Scientist: How does a small protein hold on to a surface where greasy side chains lie among charged ones and exposed backbone needs hydrogen-bond partners? That is the problem at this site on a SET domain-containing protein from Clupeocephala.

The target sequence is: MGPLQKMAATRTRRTKLSPKDEAAYFSSMIKDKDGFDIKYINSVKGRGVFSCRHFQKGDFLVEYRGDVITKQEYERRLRVYHRALEGFLFEFRFNGKQLWVDAAREDGSLGRLVNDDHMNPNSKMKTITVDRKPHLCLFAIKDISPGGRD

The starting minibinder, 67 residues long, is: MYEIDAREYFRSMELVVGDPEDLAELRRLYAEYRRDGAEAVREALEAFDARIQAKGKLPVPFRIRFE

Computed backbone of the complex, before any changes:
């Protein structure tokens, strides 16, 4: 086995992060990974997120980034929010507590633009713990082709 | 597209706008709204909303009503 063959084998063995580790990495960096386009859908839905590359079943896609809030704060926000903003409040449980992620505030993130018609049928939401804090992340449940077609 | 009156727009967008310069402008328009009423700010607020919409960051487009 010559040096060139060892070098080639080493290069082809480059390790990728597991989906969960990748989600933790991007969540800790407060960044979205590449592979998505933002497109205008219509006057009712506004803009949405579409894949522009292939994803495999199990891949990390995007974080649903926003404020993590308790029930008291959730109820307070519901009293002042226009009805159109209520859909940004995502309920989940973490360590036995009822919490919400509120993604209504614009922050440049992709997850808040994901709608049920394009990404949701091909993904599922999981809670990932990063530095003892919960993050809601979407993972592919089947292979996804570019343009959001499956 | 959701219809929203000017008062609801200011209240909702205070919670949604993240860019500090945009938020400062929203607050200046709100002060004018409180002082001079909805019609006085109509053109400026529509222009503001058009700029926010053009950034492509709003997930829900609004049609602002001035009454």
């Amino acid at each position: 086995m010559g040096p060139l063959q060892k070098m080639a084998a080493t290069r082809t063995r480059r390790t990728k992060l597991s989906p969960k580790d990748e989600a933790a990495y991007f969540s800790s960096m407060i960044k979205d990974k590449d592979g998505f386009d933002i497109k205008y859908i219509n006057s009712v839905k506004g803009r949405g997120v579409f894949s522009c590359r292939h994803f495999q079943k199990g891949d990390f896609l995007v974080e649903y980034r926003g404020d993590v809030i308790t029930k008291q704060e959730y109820e307070r926000r519901l009293r002042v929010y226009h009805r159109a903003l209520e859909g940004f409040l995502f309920e989940f449980r973490f360590n036995g507590k009822q919490l919400w992620v509120d993604a209504a505030r614009e922050d440049g993130s992709l997850g808040r633009l994901v709608n049920d018609d394009h990404m949701n049928p091909n993904s599922k939401m999981k809670t990932i713990t990063v530095d003892r804090k919960p993050h809601l992340c979407l993972f592919a449940i089947k292979d996804i082709s570019p343009g959001g077609r499956d | 597209m959701y219809e929203i009156d000017a008062r609801e727009y200011f209240r909702s967008m205070e919670l949604v706008v993240g860019d500090p310069e945009d938020l400062a402008e929203l607050r200046r328009l709100y002060a004018e709204y409180r002082r001079d009423g909805a019609e006085a700010v109509r053109e400026a607020l529509e222009a503001f909303d058009a700029r926010i919409q053009a950034k492509g960051k709003l997930p829900v487009p609004f049609r602002i009503r001035f009454e």

Colleague: The structures are modeled, so read every effect on binding as a prediction, not a measurement. At the start, the binder's first strand lies against target H82, and its first helix meets target V80, Y81 and L85. A later loop, carrying P59, V60 and F62, covers target A84 and F88. Each trial is compared with the parent sequence, meaning the best design so far.

Scientist: What comes of M to V at position 1 with S to Y at position 12?

Colleague: The pair is predicted to weaken binding greatly. Binder M1 rests on target S43 and shares a backbone hydrogen bond with it, while S12, in the first helix, grazes target V80, H82 and L85. The variant has no reliable bound arrangement. Tyrosine may be too bulky for the serine's space, but neither replacement is tested alone.

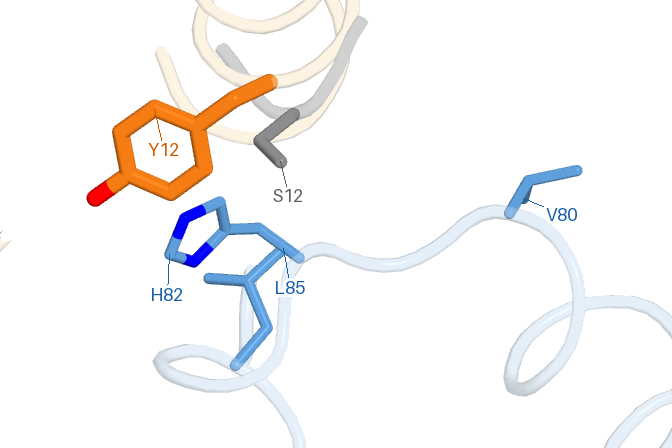
S to Y at position 12 is shown near target V80, H82 and L85, with the old side chain gray, the new one orange and target residues blue. Throughout, dashed lines are the polar contacts of just the one model drawn; the description keeps to bonds found in a majority of the models.

Scientist: And E to D at position 3 with G to A at position 56?

Colleague: This is predicted to strengthen binding, and it becomes the parent sequence. In the binder's loop, A56 rests against target R47, which glycine only brushed. On the first strand, the shorter D3 keeps the negative charge but loses a backbone hydrogen bond to target H82. The added methyl might help, though either replacement could be responsible.

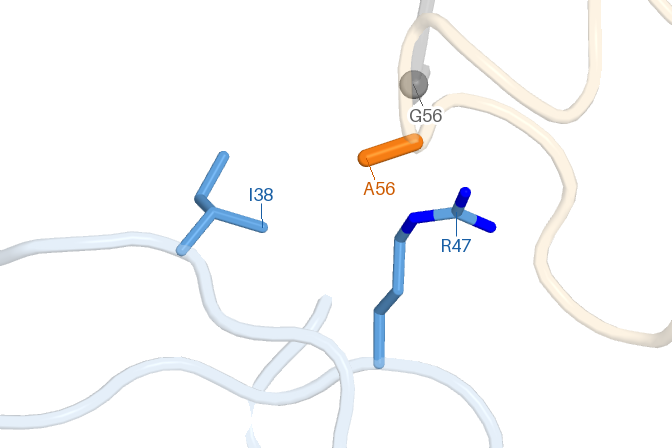
G to A at position 56 is shown with target I38 and R47.

Scientist: What about D to E at position 5 and R to K at position 11?

Colleague: Binding is predicted to weaken, so the parent sequence stays. Strand position 5 has no lasting target contact with either acid, and helix position 11 only skims target V80 with either base. Elsewhere, binder Y2 leaves target R83 while other contacts form, including a hydrogen bond from binder S12 to the backbone of target H82. These mixed changes do not explain the result.

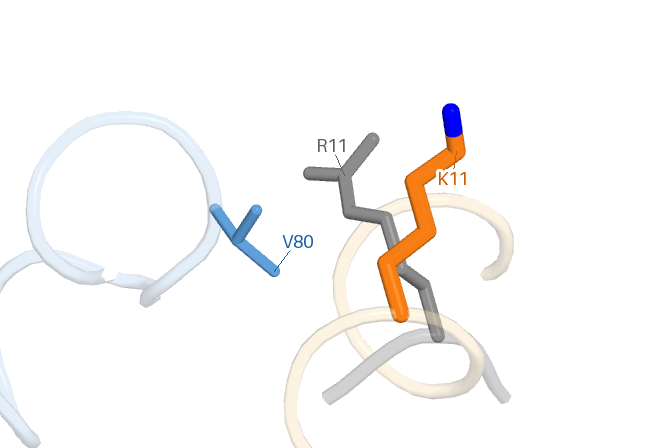
R to K at position 11 is shown with target V80.

Scientist: How does D to N at position 49 fare?

Colleague: It is predicted to strengthen binding and is carried forward. Neither residue, in the binder's third helix, keeps contact with the target. Removing a negative charge could affect the helix or the overall electrostatics, but the contacts offer no explanation.

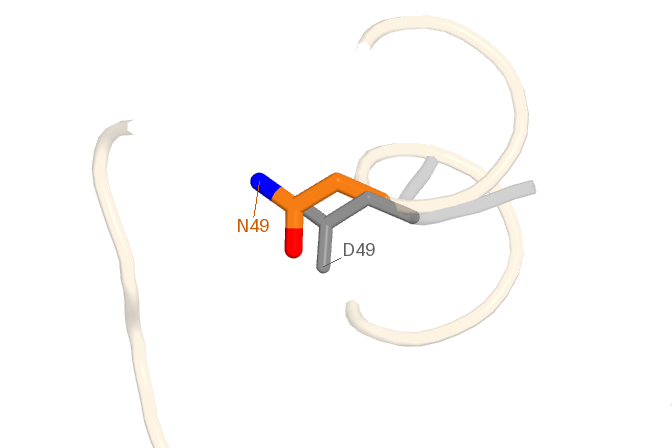
D to N at position 49 is shown, with no target residue close enough to draw.

Scientist: Take M to L at position 13 together with P to L at position 59.

Colleague: Predicted binding weakens sharply, and the pair is dropped. M13, in the first helix, makes no steady target contact, whereas loop residue P59 sits against target F88 and L113. The variant cannot be placed with confidence, so this trial does not reveal what either leucine does.

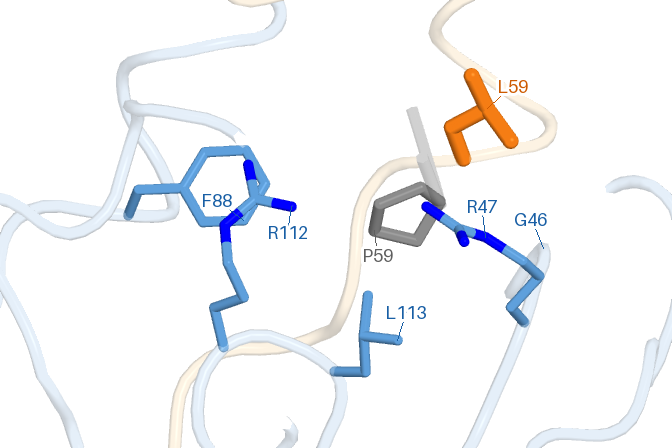
P to L at position 59 is shown with target G46, R47, F88, R112 and L113.

Scientist: What of E to D at position 8 with P to I at position 59?

Colleague: These are predicted to weaken binding and are not kept. Shortening the acid in the first helix removes its contact with target H82. Binder I59 meets target E106 in place of F88 and L113. Giving up that hydrophobic patch may outweigh the new hydrogen bonds from binder D3 and S12.

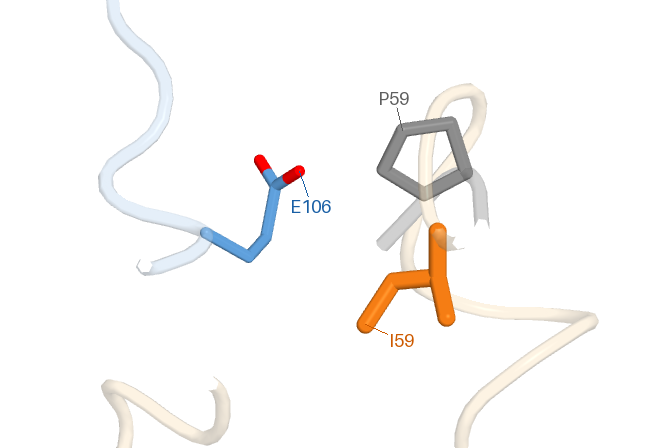
P to I at position 59 is shown with target E106, the old binder overlaid on the new pose.

Scientist: And L to E at position 58 with P to D at position 59?

Colleague: They are predicted to weaken binding severely. In the parent sequence, which stays, L58 leans on target E106 and P59 on target F88 and L113. No dependable complex emerges for the variant. Plausibly, one new carboxylate is repelled by E106 and the other is costly to bury against nonpolar side chains.

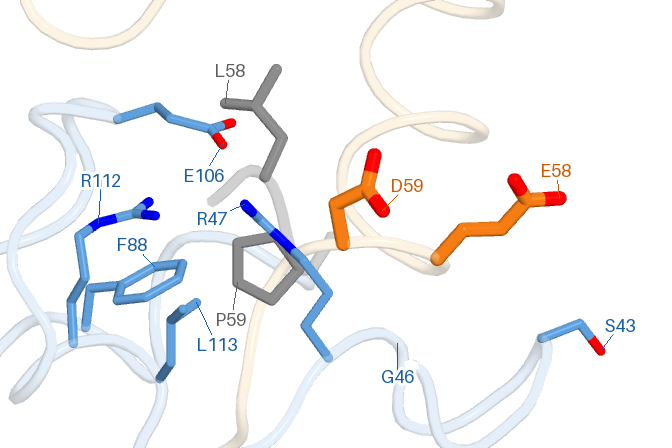
P to D at position 59 and L to E at position 58 are shown with target residues including F88, E106 and L113.

Scientist: Suppose we combine E to K at position 14, Q to M at position 53, K to E at position 57 and V to E at position 60.

Colleague: That is predicted to weaken binding greatly, and none is kept. Binder E14, Q53 and K57 make backbone hydrogen bonds to target R105, R47 and R112, respectively. In the loop, K57 also touches target I38, and V60 covers target F88. The variant's placement is uncertain. An acid beside that aromatic ring looks unfavorable, but the charge reversals could matter too.

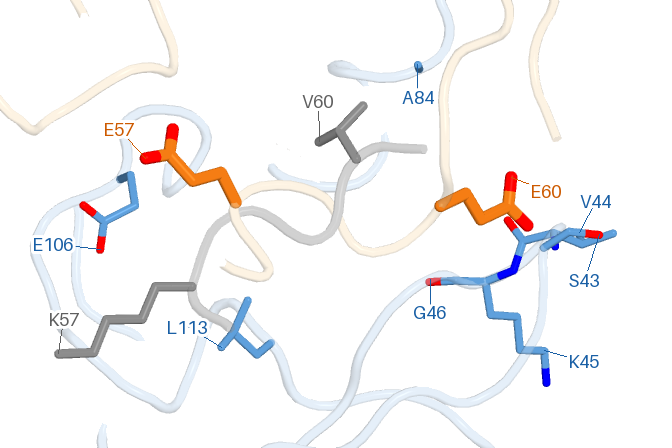
K to E at position 57 and V to E at position 60 are overlaid on the earlier pose, with target residues including K45, A84, E106 and L113.

Scientist: What happens with K to Q at position 55 and F to L at position 62?

Colleague: Predicted binding is about unchanged, and the parent sequence stands. Position 55, in the third helix, has no steady target contact either way. The smaller L62 only grazes target A84, where phenylalanine rested. Binder M1 loses its hydrogen bond to target S43, while binder P61 gains contact with target K45, perhaps compensating.

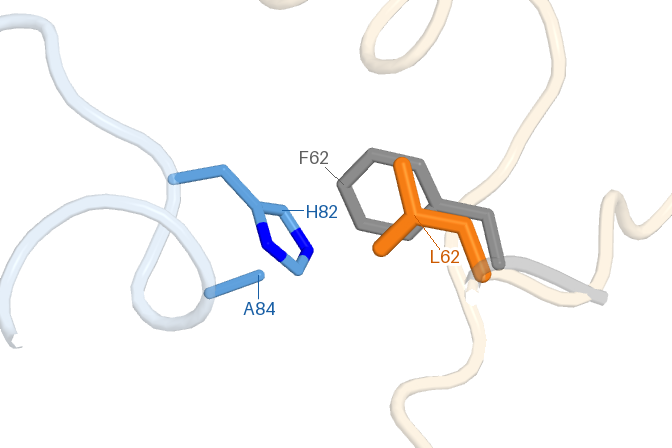
F to L at position 62 is shown with target H82 and A84.

Scientist: Consider D to S at position 5, R to E at position 34, A to G at position 56 and P to L at position 59.

Colleague: Together they are predicted to strengthen binding, giving a new parent sequence. Binder L59 retains target F88 and L113 and also reaches R112. The restored G56 makes a backbone hydrogen bond to target R47, as binder Q53 loses its own. Position 5 and position 34, in the second helix, remain off the interface. Binder D3, R11 and S12 gain contacts at target H82 or V80, while M1 loses its bond to target S43 and Y2 leaves target R83.

Leucine may fill the hydrophobic patch better, though it cannot take sole credit. Its presence here suggests that the earlier loss with L59 came from the replacement at position 13 or the different sequence background.

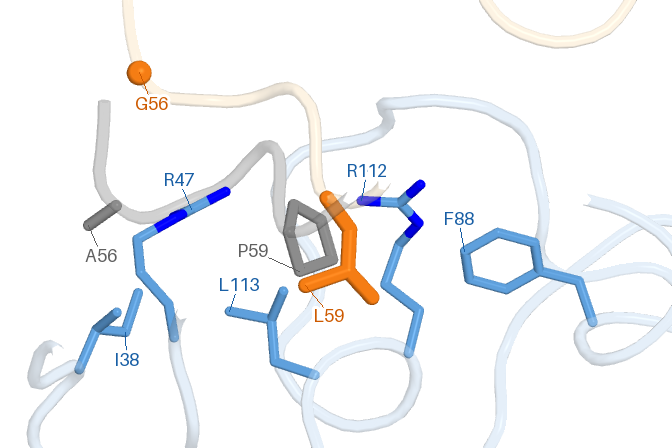
P to L at position 59 and A to G at position 56 are shown with target I38, R47, F88, R112 and L113.

Scientist: How about R to N at position 11 with L to F at position 59?

Colleague: This trial is predicted to weaken binding and is set aside. Binder N11 still lies against target V80, but F59 gives up target F88, R112 and L113 and merely brushes E106. Binder L58 loses its contact with E106 too. Since isoleucine also missed the patch, shape probably matters here as well as hydrophobicity.

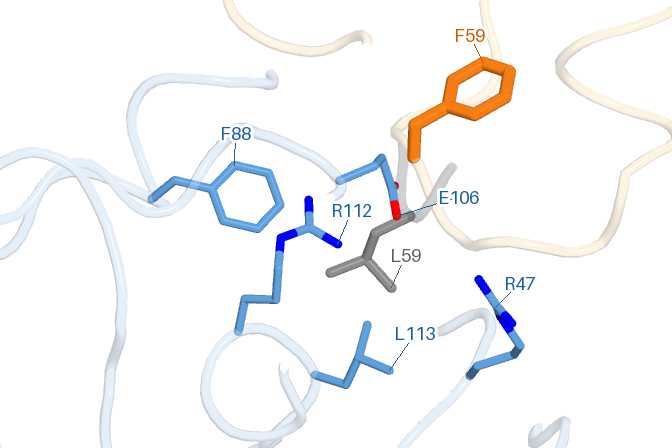
L to F at position 59 is shown with target R47, F88, E106, R112 and L113.

Scientist: And I to L at position 4 with E to R at position 8?

Colleague: Binding is predicted to weaken greatly, so neither stays. Strand residue I4 presses on target H82, and E8 lightly touches target V80 and H82. The variant has no trustworthy pose. Altered branching or a long, positive side chain might disturb the fit around that histidine.

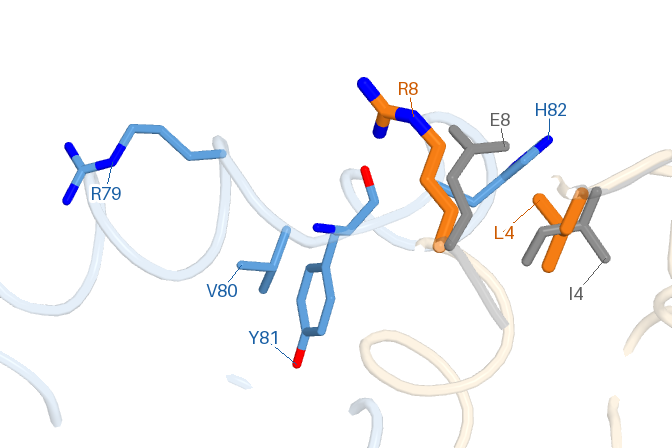
E to R at position 8 and I to L at position 4 are overlaid on the earlier pose, with target R79, V80, Y81 and H82.

Scientist: What follows from S to H at position 12 and V to M at position 16?

Colleague: A large weakening of binding is predicted, and the parent sequence holds. Binder S12 hydrogen-bonds to the backbone of target V80 and H82 and nestles against Y81. In the same helix, V16 touches target L85 and A104 and pairs backbone to backbone with E106. The variant finds no convincing placement, perhaps because larger side chains prevent so close an approach.

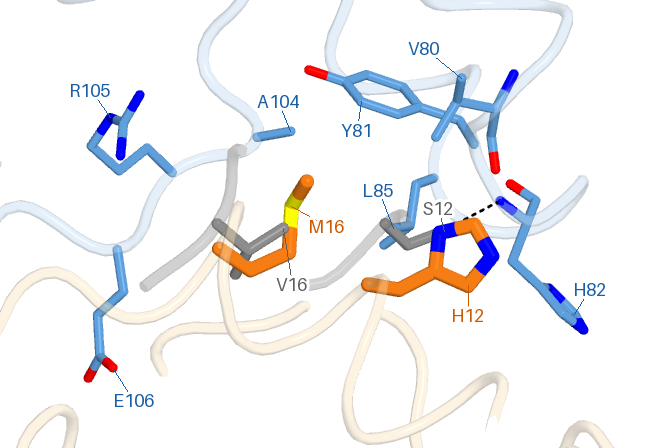
S to H at position 12 and V to M at position 16 are shown with target residues including V80, H82, L85 and E106.

Scientist: What about I to K at position 4 with V to F at position 16?

Colleague: These too are predicted to weaken binding sharply, and are discarded. Lysine puts a charge where I4 meets target H82, and phenylalanine puts a large ring where V16 meets target L85 and A104. Either could spoil the fit, but there is no reliable complex to inspect.

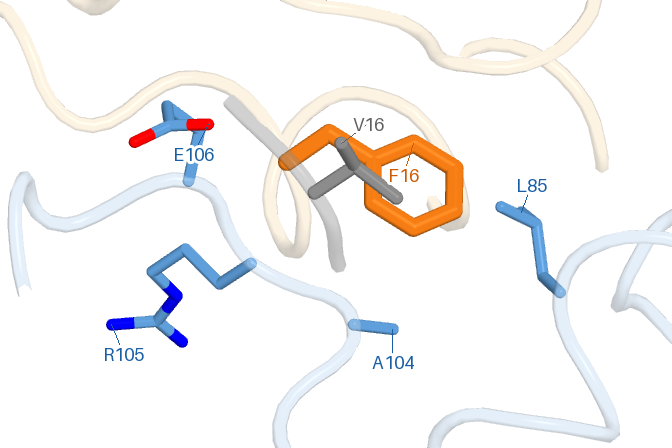
V to F at position 16 is shown with target L85, A104, R105 and E106.

Scientist: Take D to Y at position 3, R to Y at position 11, V to K at position 17 and F to W at position 62.

Colleague: The set is predicted to weaken binding severely and is not adopted. Binder D3 and loop residue V17 make backbone hydrogen bonds to target H82 and R105, respectively. R11 lies on target V80, and F62 on target H82 and L85. The variant cannot be positioned reliably. The bulky rings may crowd the region around H82, though no single cause is isolated.

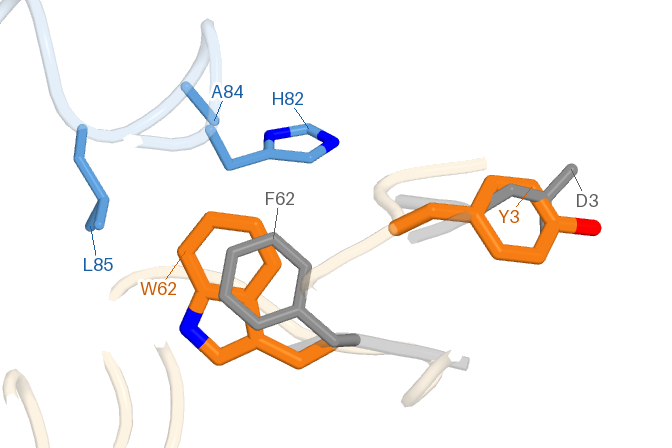
F to W at position 62 and D to Y at position 3 are shown with target H82, A84 and L85.

Scientist: And M to G at position 1 with K to A at position 55?

Colleague: The pair is predicted to strengthen binding and is kept. Binder M1 has no steady target contact by now, and G1 only skims target H82. Position 55 stays off the interface. Binder Y2, L58 and V60 lose contacts with target H82, E106 and L85, respectively, so contacts do not account for the gain. Alanine might favor the third helix, but that is conjecture.

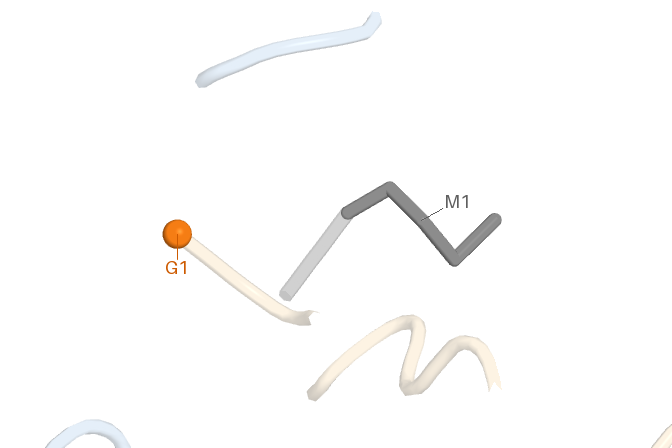
M to G at position 1 is shown with the old binder overlaid on the new pose and no target residue near enough to draw.

Scientist: Which design is best overall?

Colleague: The one from that trial: GYDISAREYFRSMELVVGDPEDLAELRRLYAEYERDGAEAVREALEAFNARIQAAGKLLVPFRIRFE

It differs from the start by carrying G1, D3, S5, E34, N49, A55 and L59, with position 56 back at glycine. Its predicted binding is far stronger than the starting design's, and its interface is modeled with confidence.

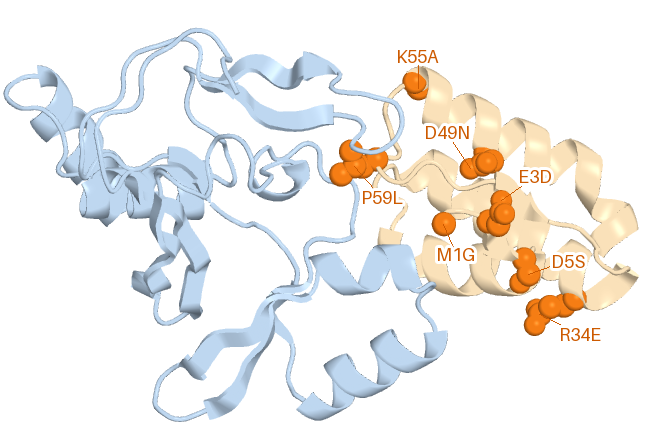
The final complex is shown with the target pale blue, the binder pale orange and side chains that differ from the start as orange spheres.

Scientist: So what does this target want from a binder?

Colleague: The predictions favor closely fitted nonpolar side chains surrounded by backbone hydrogen bonds. In the binder's loop, that means leucine at 59 against target R47, F88 and L113, valine at 60 on target F88, and phenylalanine at 62 on target H82 and L85, where leucine seems tolerable. Along the first strand and helix, they favor isoleucine at 4 on target H82, arginine at 11 on V80, leucine at 15 on R77 and Y81, and compact valine at 16 on L85. A small serine at 12 bonds to the target's backbone, while binder positions 3, 16, 17, 56 and 59 add backbone hydrogen bonds.

The predictions disfavor bulk at binder positions 12 and 16, acids at 58 to 60, isoleucine or phenylalanine at 59, and leucine or lysine at 4. Each of those warnings comes from combined replacements, so each remains an inference.